Target, an Fe2OG dioxygenase domain-containing protein from flowering plants: MLIFAAYRYTEGQSFGRHIDESVDLGDGSRTYYTLLIYLSGKGSAKDSSGQALVGGETVFYDQRGGVVAEVAPVQGMALLHLHGAKCMLHEARIVKKNAKYVLRSDVVFS

Starting binder, an 82-residue minibinder: GISTEMELEVERERDDDDDDDDDDEVRFRVRARLRIRRSGGRTIRLDMDQIEELPRSWNAERVLRIVRRALRRFRRAIELEN

Predicted structure:
């Protein structure tokens, strides 16, 4: 199983445009999707000191570089997108306030 | 039918638990296994074992509920595909 690093983004951090590659796992299975589980974002706390995350959107681009989707983190939201040739170019935009916490996992077909 | 197996465990790590006042985050280990089987179909598999540094004010039960909700939403999406 692939090891997934913790995905914490603090103010000023981002992750530039890329695609997620599909990987043969060597047991006859292959990764097909990325699943992101947002631990922070809108809905994370009721009090005002619960610190609303600002920025940190996951943004997808078409082949011409136009934005086709912009996904703001929402606590408990799951974002699923394809690996490999069908993976759209995407990035994690700069976090402007507070911190973005996200879990990432591959999804495999066997 | 569809059969689903889900195992989920979240632990706040307690290694030395030597808290300095400047450490606003503590480590949580998130382990998840999800298997979705269709009669006669392929198995969809997710395996996760991640360490996440989260704010000290969070507890393992809160993290567990957040992750379980997200995984249930993912499972629902797969079930509707058919």

The site is mostly beta strand. The binder's third strand pairs with target V108 and S110 and runs past target S105, L103 and Y101, while its helix lies over target L35, I37, L39 and L80. All structures and binding effects here come from computation, not measurement. Each design alters the template, meaning the best binder so far.

Q: Do R45A and D47L together damage the interface?

A: Yes, binding likely suffers badly, and no reliable complex emerges. Binder R45 forms a salt bridge with target D27 and a hydrogen bond to S29, both impossible for alanine. Binder D47 bonds to target S105 through the backbone. Neither substitution can be blamed separately.

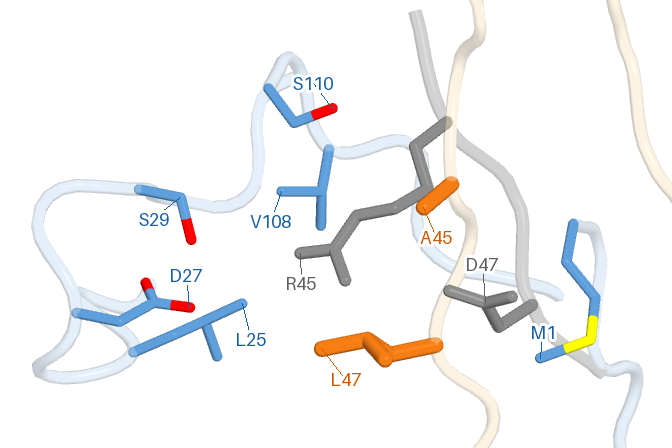
R45A and D47L near target D27, S29 and V108, with old side chains gray, new ones orange and target residues blue. In every panel, a dashed line is a polar contact in that particular model; the description keeps to bonds found in a majority of the models.

Q: Would skipping Q50H with F74L mean missing a better binder?

A: No, predicted binding is about the same. Binder H50 trades a hydrogen bond to the target's R104 backbone for one to the F4 backbone, and rests against F4 and A5. The smaller binder L74 keeps target L80 but loses L35 and V107. The template stays.

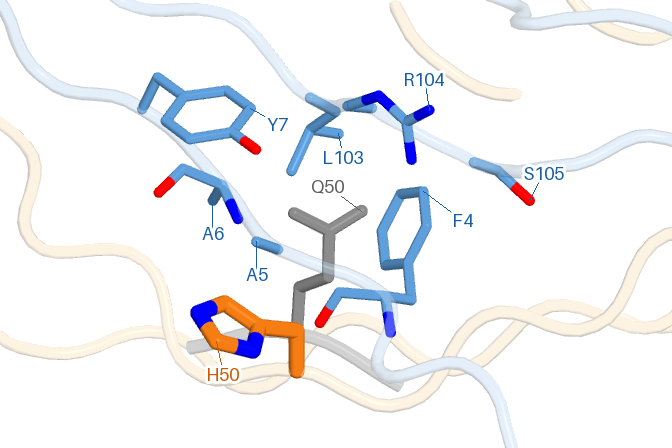
Q50H near target F4, A5 and R104.

Q: Is the L46Q, R62K variant a stronger binder?

A: No, it is predicted to be far weaker, with no dependable pose. Binder L46 sits against target L35 and S105, whereas binder R62, on the helix, only grazes the target. Putting a polar group beside the greasy L35 is the likelier cause.

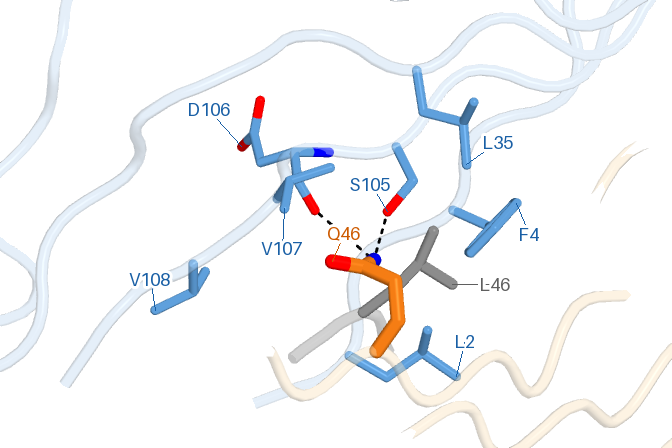
L46Q near target L35 and S105.

Q: Imagine the template with only M48N. How would its affinity compare?

A: It is expected to be much lower. Binder M48 lies against target L103, while the shorter, polar asparagine meets target F4 instead. Binder V30 also leaves L103, and binder D47 and Q50 lose their hydrogen bonds, suggesting a disturbance along the strand.

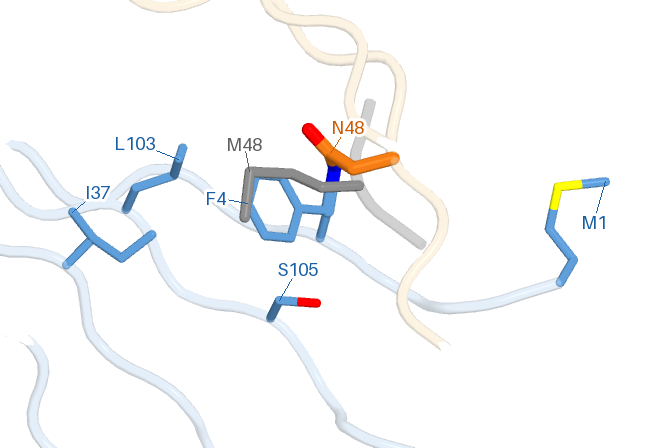
M48N near target F4, L103 and S105.

Q: Is Q50E an improvement over the template?

A: No, it is a large predicted step backward, leaving no credible complex. Binder Q50 hydrogen-bonds to the target's R104 backbone. Glutamate has a similar shape, but its negative charge and lack of a side-chain donor may not suit this spot.

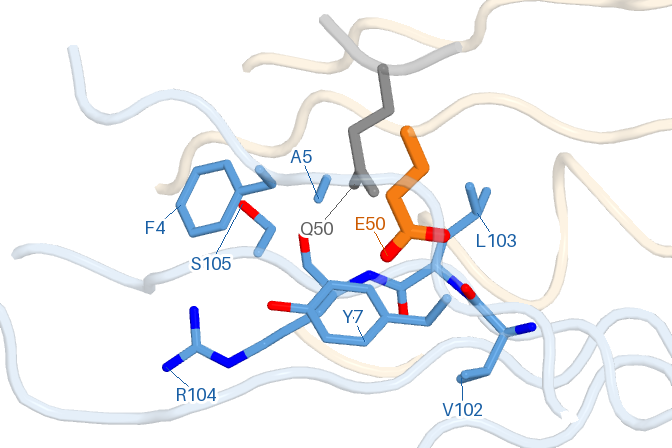
Q50E laid onto the earlier pose, near target L103 and R104.

Q: Do L46E and V67I harm the interface?

A: Yes, predicted binding falls sharply and the pose becomes uncertain. L46E puts a charge where leucine meets target L35, which is probably costly. V67I enlarges a helix residue that only brushes target I37, L39 and L103, and its share is unknown.

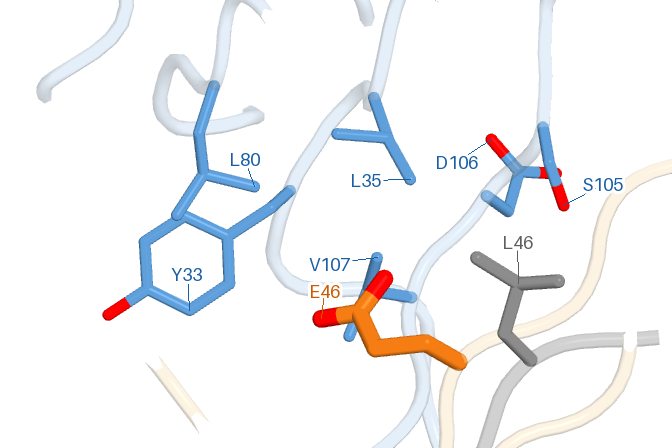
L46E laid onto the earlier pose, near target L35 and S105.

Q: If I drop L54Q from the panel, do I miss a better binder?

A: No, modelled binding declines steeply, without a trustworthy pose. Binder L54 nestles against target L39 and Y101, a hydrophobic patch that a polar amide probably covers poorly.

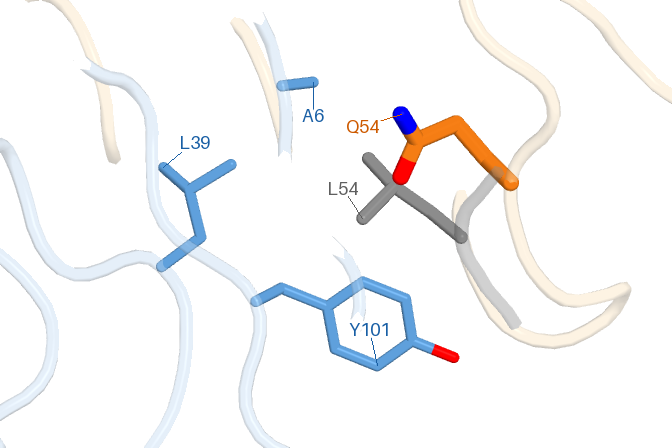
L54Q near target L39 and Y101.

Q: Does P55L make a stronger binder?

A: No, a much weaker one is predicted, with no settled placement. Binder P55 rests on target Y101. Leucine is also nonpolar, so proline's compact ring or its restraint on the backbone may be what matters.

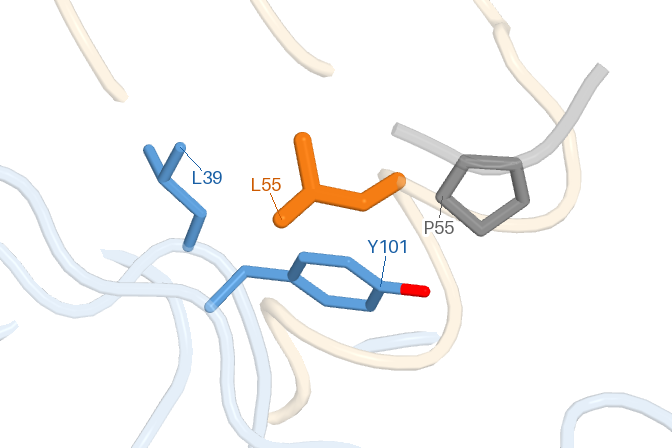
P55L laid onto the earlier pose, near target L39 and Y101.

Q: How would affinity compare with A70Q as the only change?

A: Predicted affinity is higher. Binder A70, on the helix, touches target I37. Glutamine keeps that contact, reaches A78 and hydrogen-bonds to the G76 backbone, so its length and amide seem useful. Binder R73 gives up its own bond to G76 and binder L71 leaves I37, while binder R42 gains a bond to target Y32. This design becomes the template.

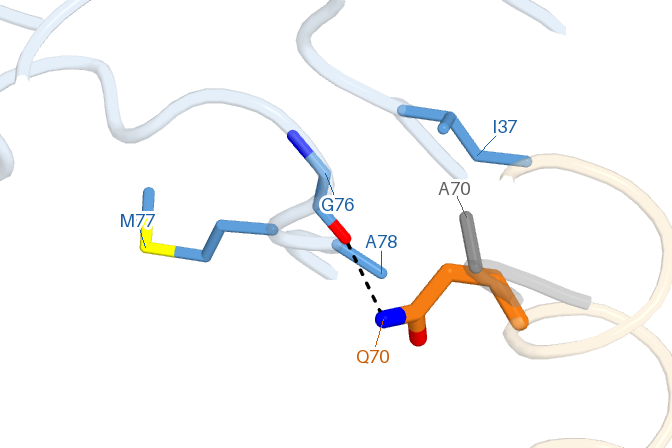
A70Q near target I37, G76 and A78.

Q: Is M48N an improvement on this new template?

A: No, it is again a large step backward in the prediction, now with no reliable pose. Losing methionine's contact with target L103 appears costly in this setting too.

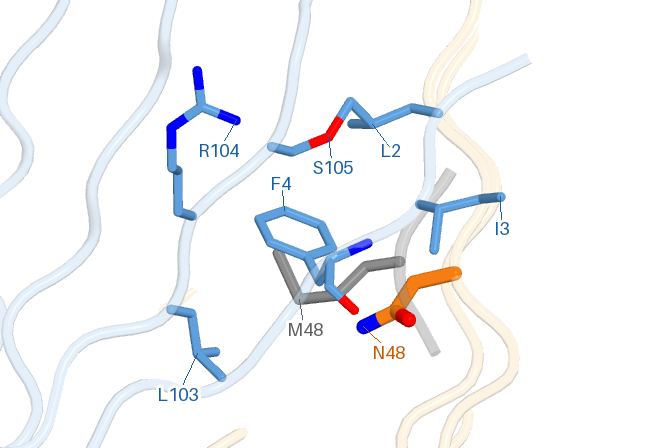
M48N near target L103, R104 and S105.

Q: Does combining Q50E and R62Y damage the interface?

A: Yes, binding likely suffers severely, and no convincing complex forms. Binder Q50 now touches target Y7 and L103 besides bonding to R104. Binder R62 makes a hydrogen bond to target Q75 and a salt bridge with the target's D47, a bridge tyrosine cannot form. Q50E alone was damaging earlier, so the effect of R62Y is unclear.

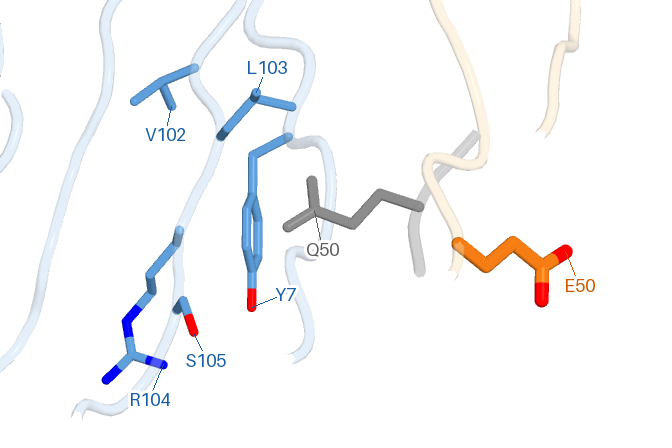
Q50E near target Y7, L103 and R104.

Q: Would leaving out Q50I cost me a better binder?

A: No, it is expected to bind about the same, so the template stays. Isoleucine gives up the bond to target R104 and the Y7 contact, but lies against target F4, A6 and L103. That hydrogen bond looks replaceable, which points to charge as glutamate's problem.

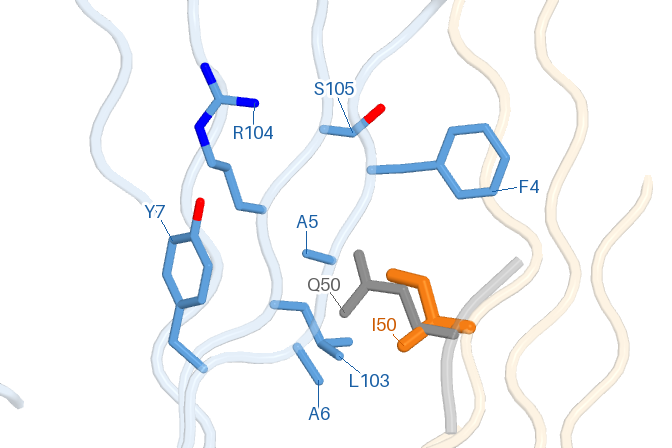
Q50I near target F4, A6 and L103.

Q: Is L46E by itself a stronger binder?

A: No, it is computed to be far weaker, with no dependable pose. This isolates the substitution, and suggests that a carboxylate cannot stand in for leucine beside target L35 and S105.

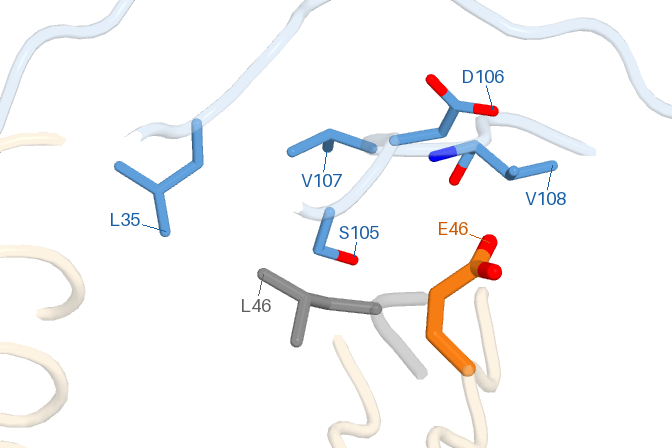
L46E laid onto the earlier pose, near target L35 and S105.

Q: Suppose the only difference is R42Y. What happens to affinity?

A: Predicted affinity is much lower, and the placement is uncertain. Binder R42 hydrogen-bonds to target Y32 and lies along F109 and S110. A rigid ring may be unable to follow the path of arginine's flexible chain.

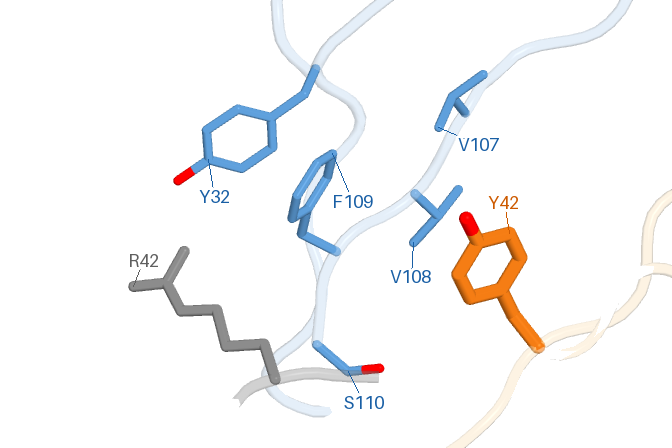
R42Y laid onto the earlier pose, near target Y32, F109 and S110.

Q: Do E52I and A77F together improve on the template?

A: Yes, an improvement is predicted. Binder I52 loses glutamate's contact with target L39 and its bond to the V102 backbone, but keeps L103 and removes a charge from that nonpolar surface. On the helix, binder F77 reaches target L80, where alanine had no steady contact. Either could be responsible, and both enter the template.

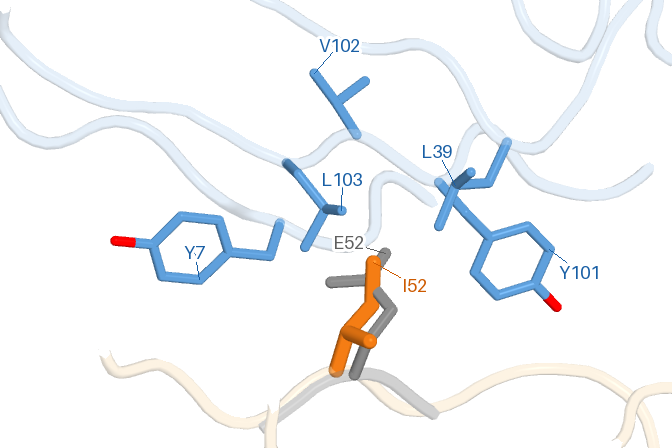
E52I near target L39, V102 and L103.

Q: Is the interface damaged by L46R with I52V?

A: Yes, binding likely suffers greatly, with no credible pose. Arginine brings a bulky positive group to where binder L46 meets target S105, and valine shortens the side chain touching target L103. The result fits a nonpolar preference at binder position 46, though I52V may contribute.

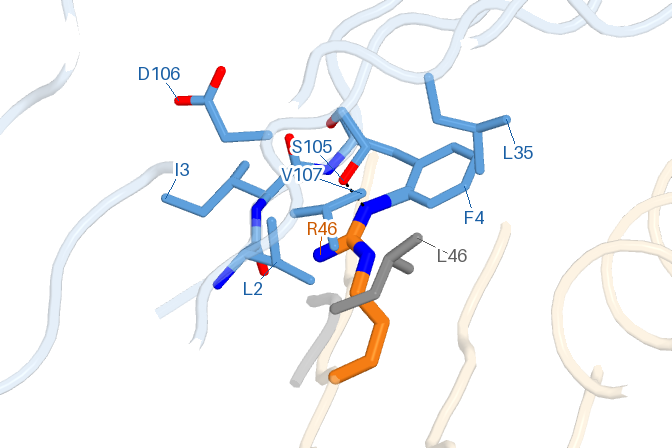
L46R near target L35, S105 and V107.

Q: I'm tempted to drop I51L. Would I be missing a better binder?

A: No, modelled binding is about the same, and the template stays. Binder I51 has no steady target contact and leucine only skims target A6, so little changes at the interface.

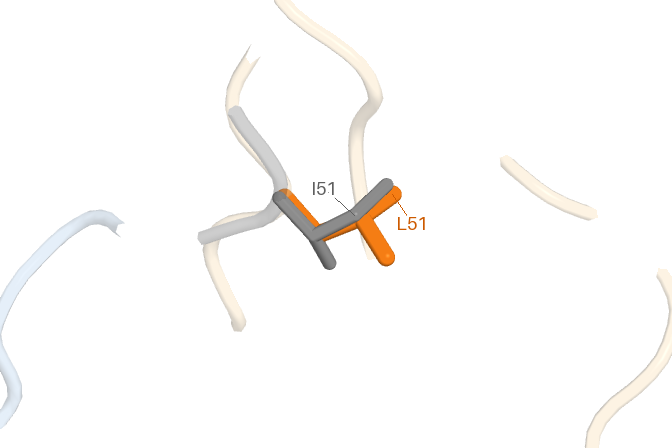
I51L, with no target residue close enough to be drawn.

Q: Is the E25L, M48N variant a stronger binder?

A: No, it is predicted to bind about as well, and is not kept. On the second strand, binder L25 still touches target R8 but loses glutamate's salt bridge with it and hydrogen bond to Y101. Binder N48 exchanges the contact with target L103 for hydrogen bonds to S105 and the R104 backbone. These may offset the loss that seemed costly before, but whether E25L or the newer template permits this is unresolved.

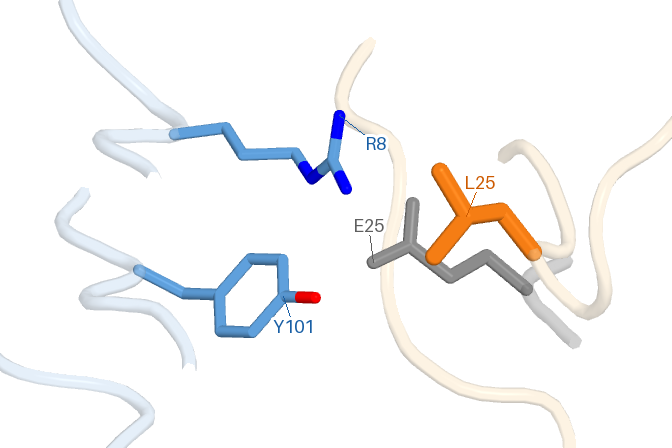
E25L near target R8 and Y101.

Q: How would a binder differing only by I44V compare in affinity?

A: Predicted affinity is roughly unchanged, so the template stays. Valine, like isoleucine, is branched and suits a strand, and it still rests on target F109.

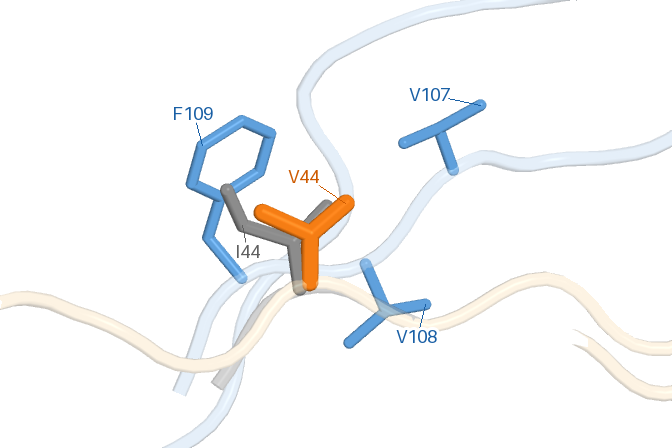
I44V near target V108 and F109.

The best design carries E52I, A70Q and A77F, and is predicted to bind far better than the starting binder.

Final sequence: GISTEMELEVERERDDDDDDDDDDEVRFRVRARLRIRRSGGRTIRLDMDQIIELPRSWNAERVLRIVRRQLRRFRRFIELEN

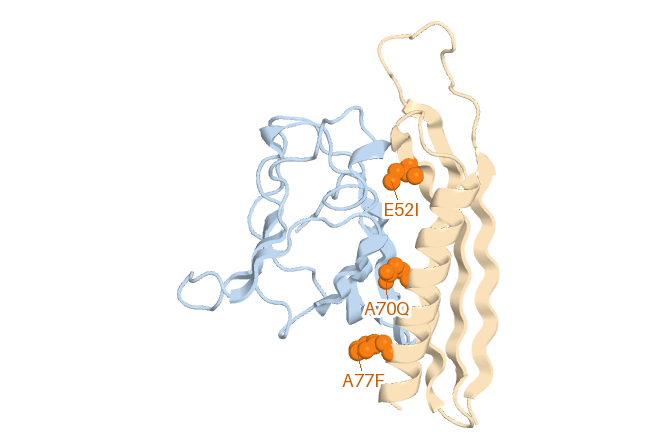
The final complex, with the target pale blue, the binder pale orange and the side chains that differ from the start as orange spheres.

The predictions favor a binder whose third strand pairs with the target and presents nonpolar side chains along it: leucine at binder position 46, leucine at 54 against target L39 and Y101, and proline at 55 against Y101. Methionine is the safer choice at 48, since asparagine is tolerated in only one setting. Arginine is favored at 42 and probably at 45, where it bridges to target D27. Position 50 accepts glutamine, isoleucine or, in a paired design, histidine, while 44 and 51 tolerate conservative swaps.

The predicted gains come from glutamine at binder position 70, reaching the target's G76 backbone, and jointly from isoleucine at 52 and phenylalanine at 77, covering target L103 and L80. The predictions argue against polar or charged residues at binder position 46, glutamate at 50, glutamine at 54, leucine at 55 and tyrosine at 42.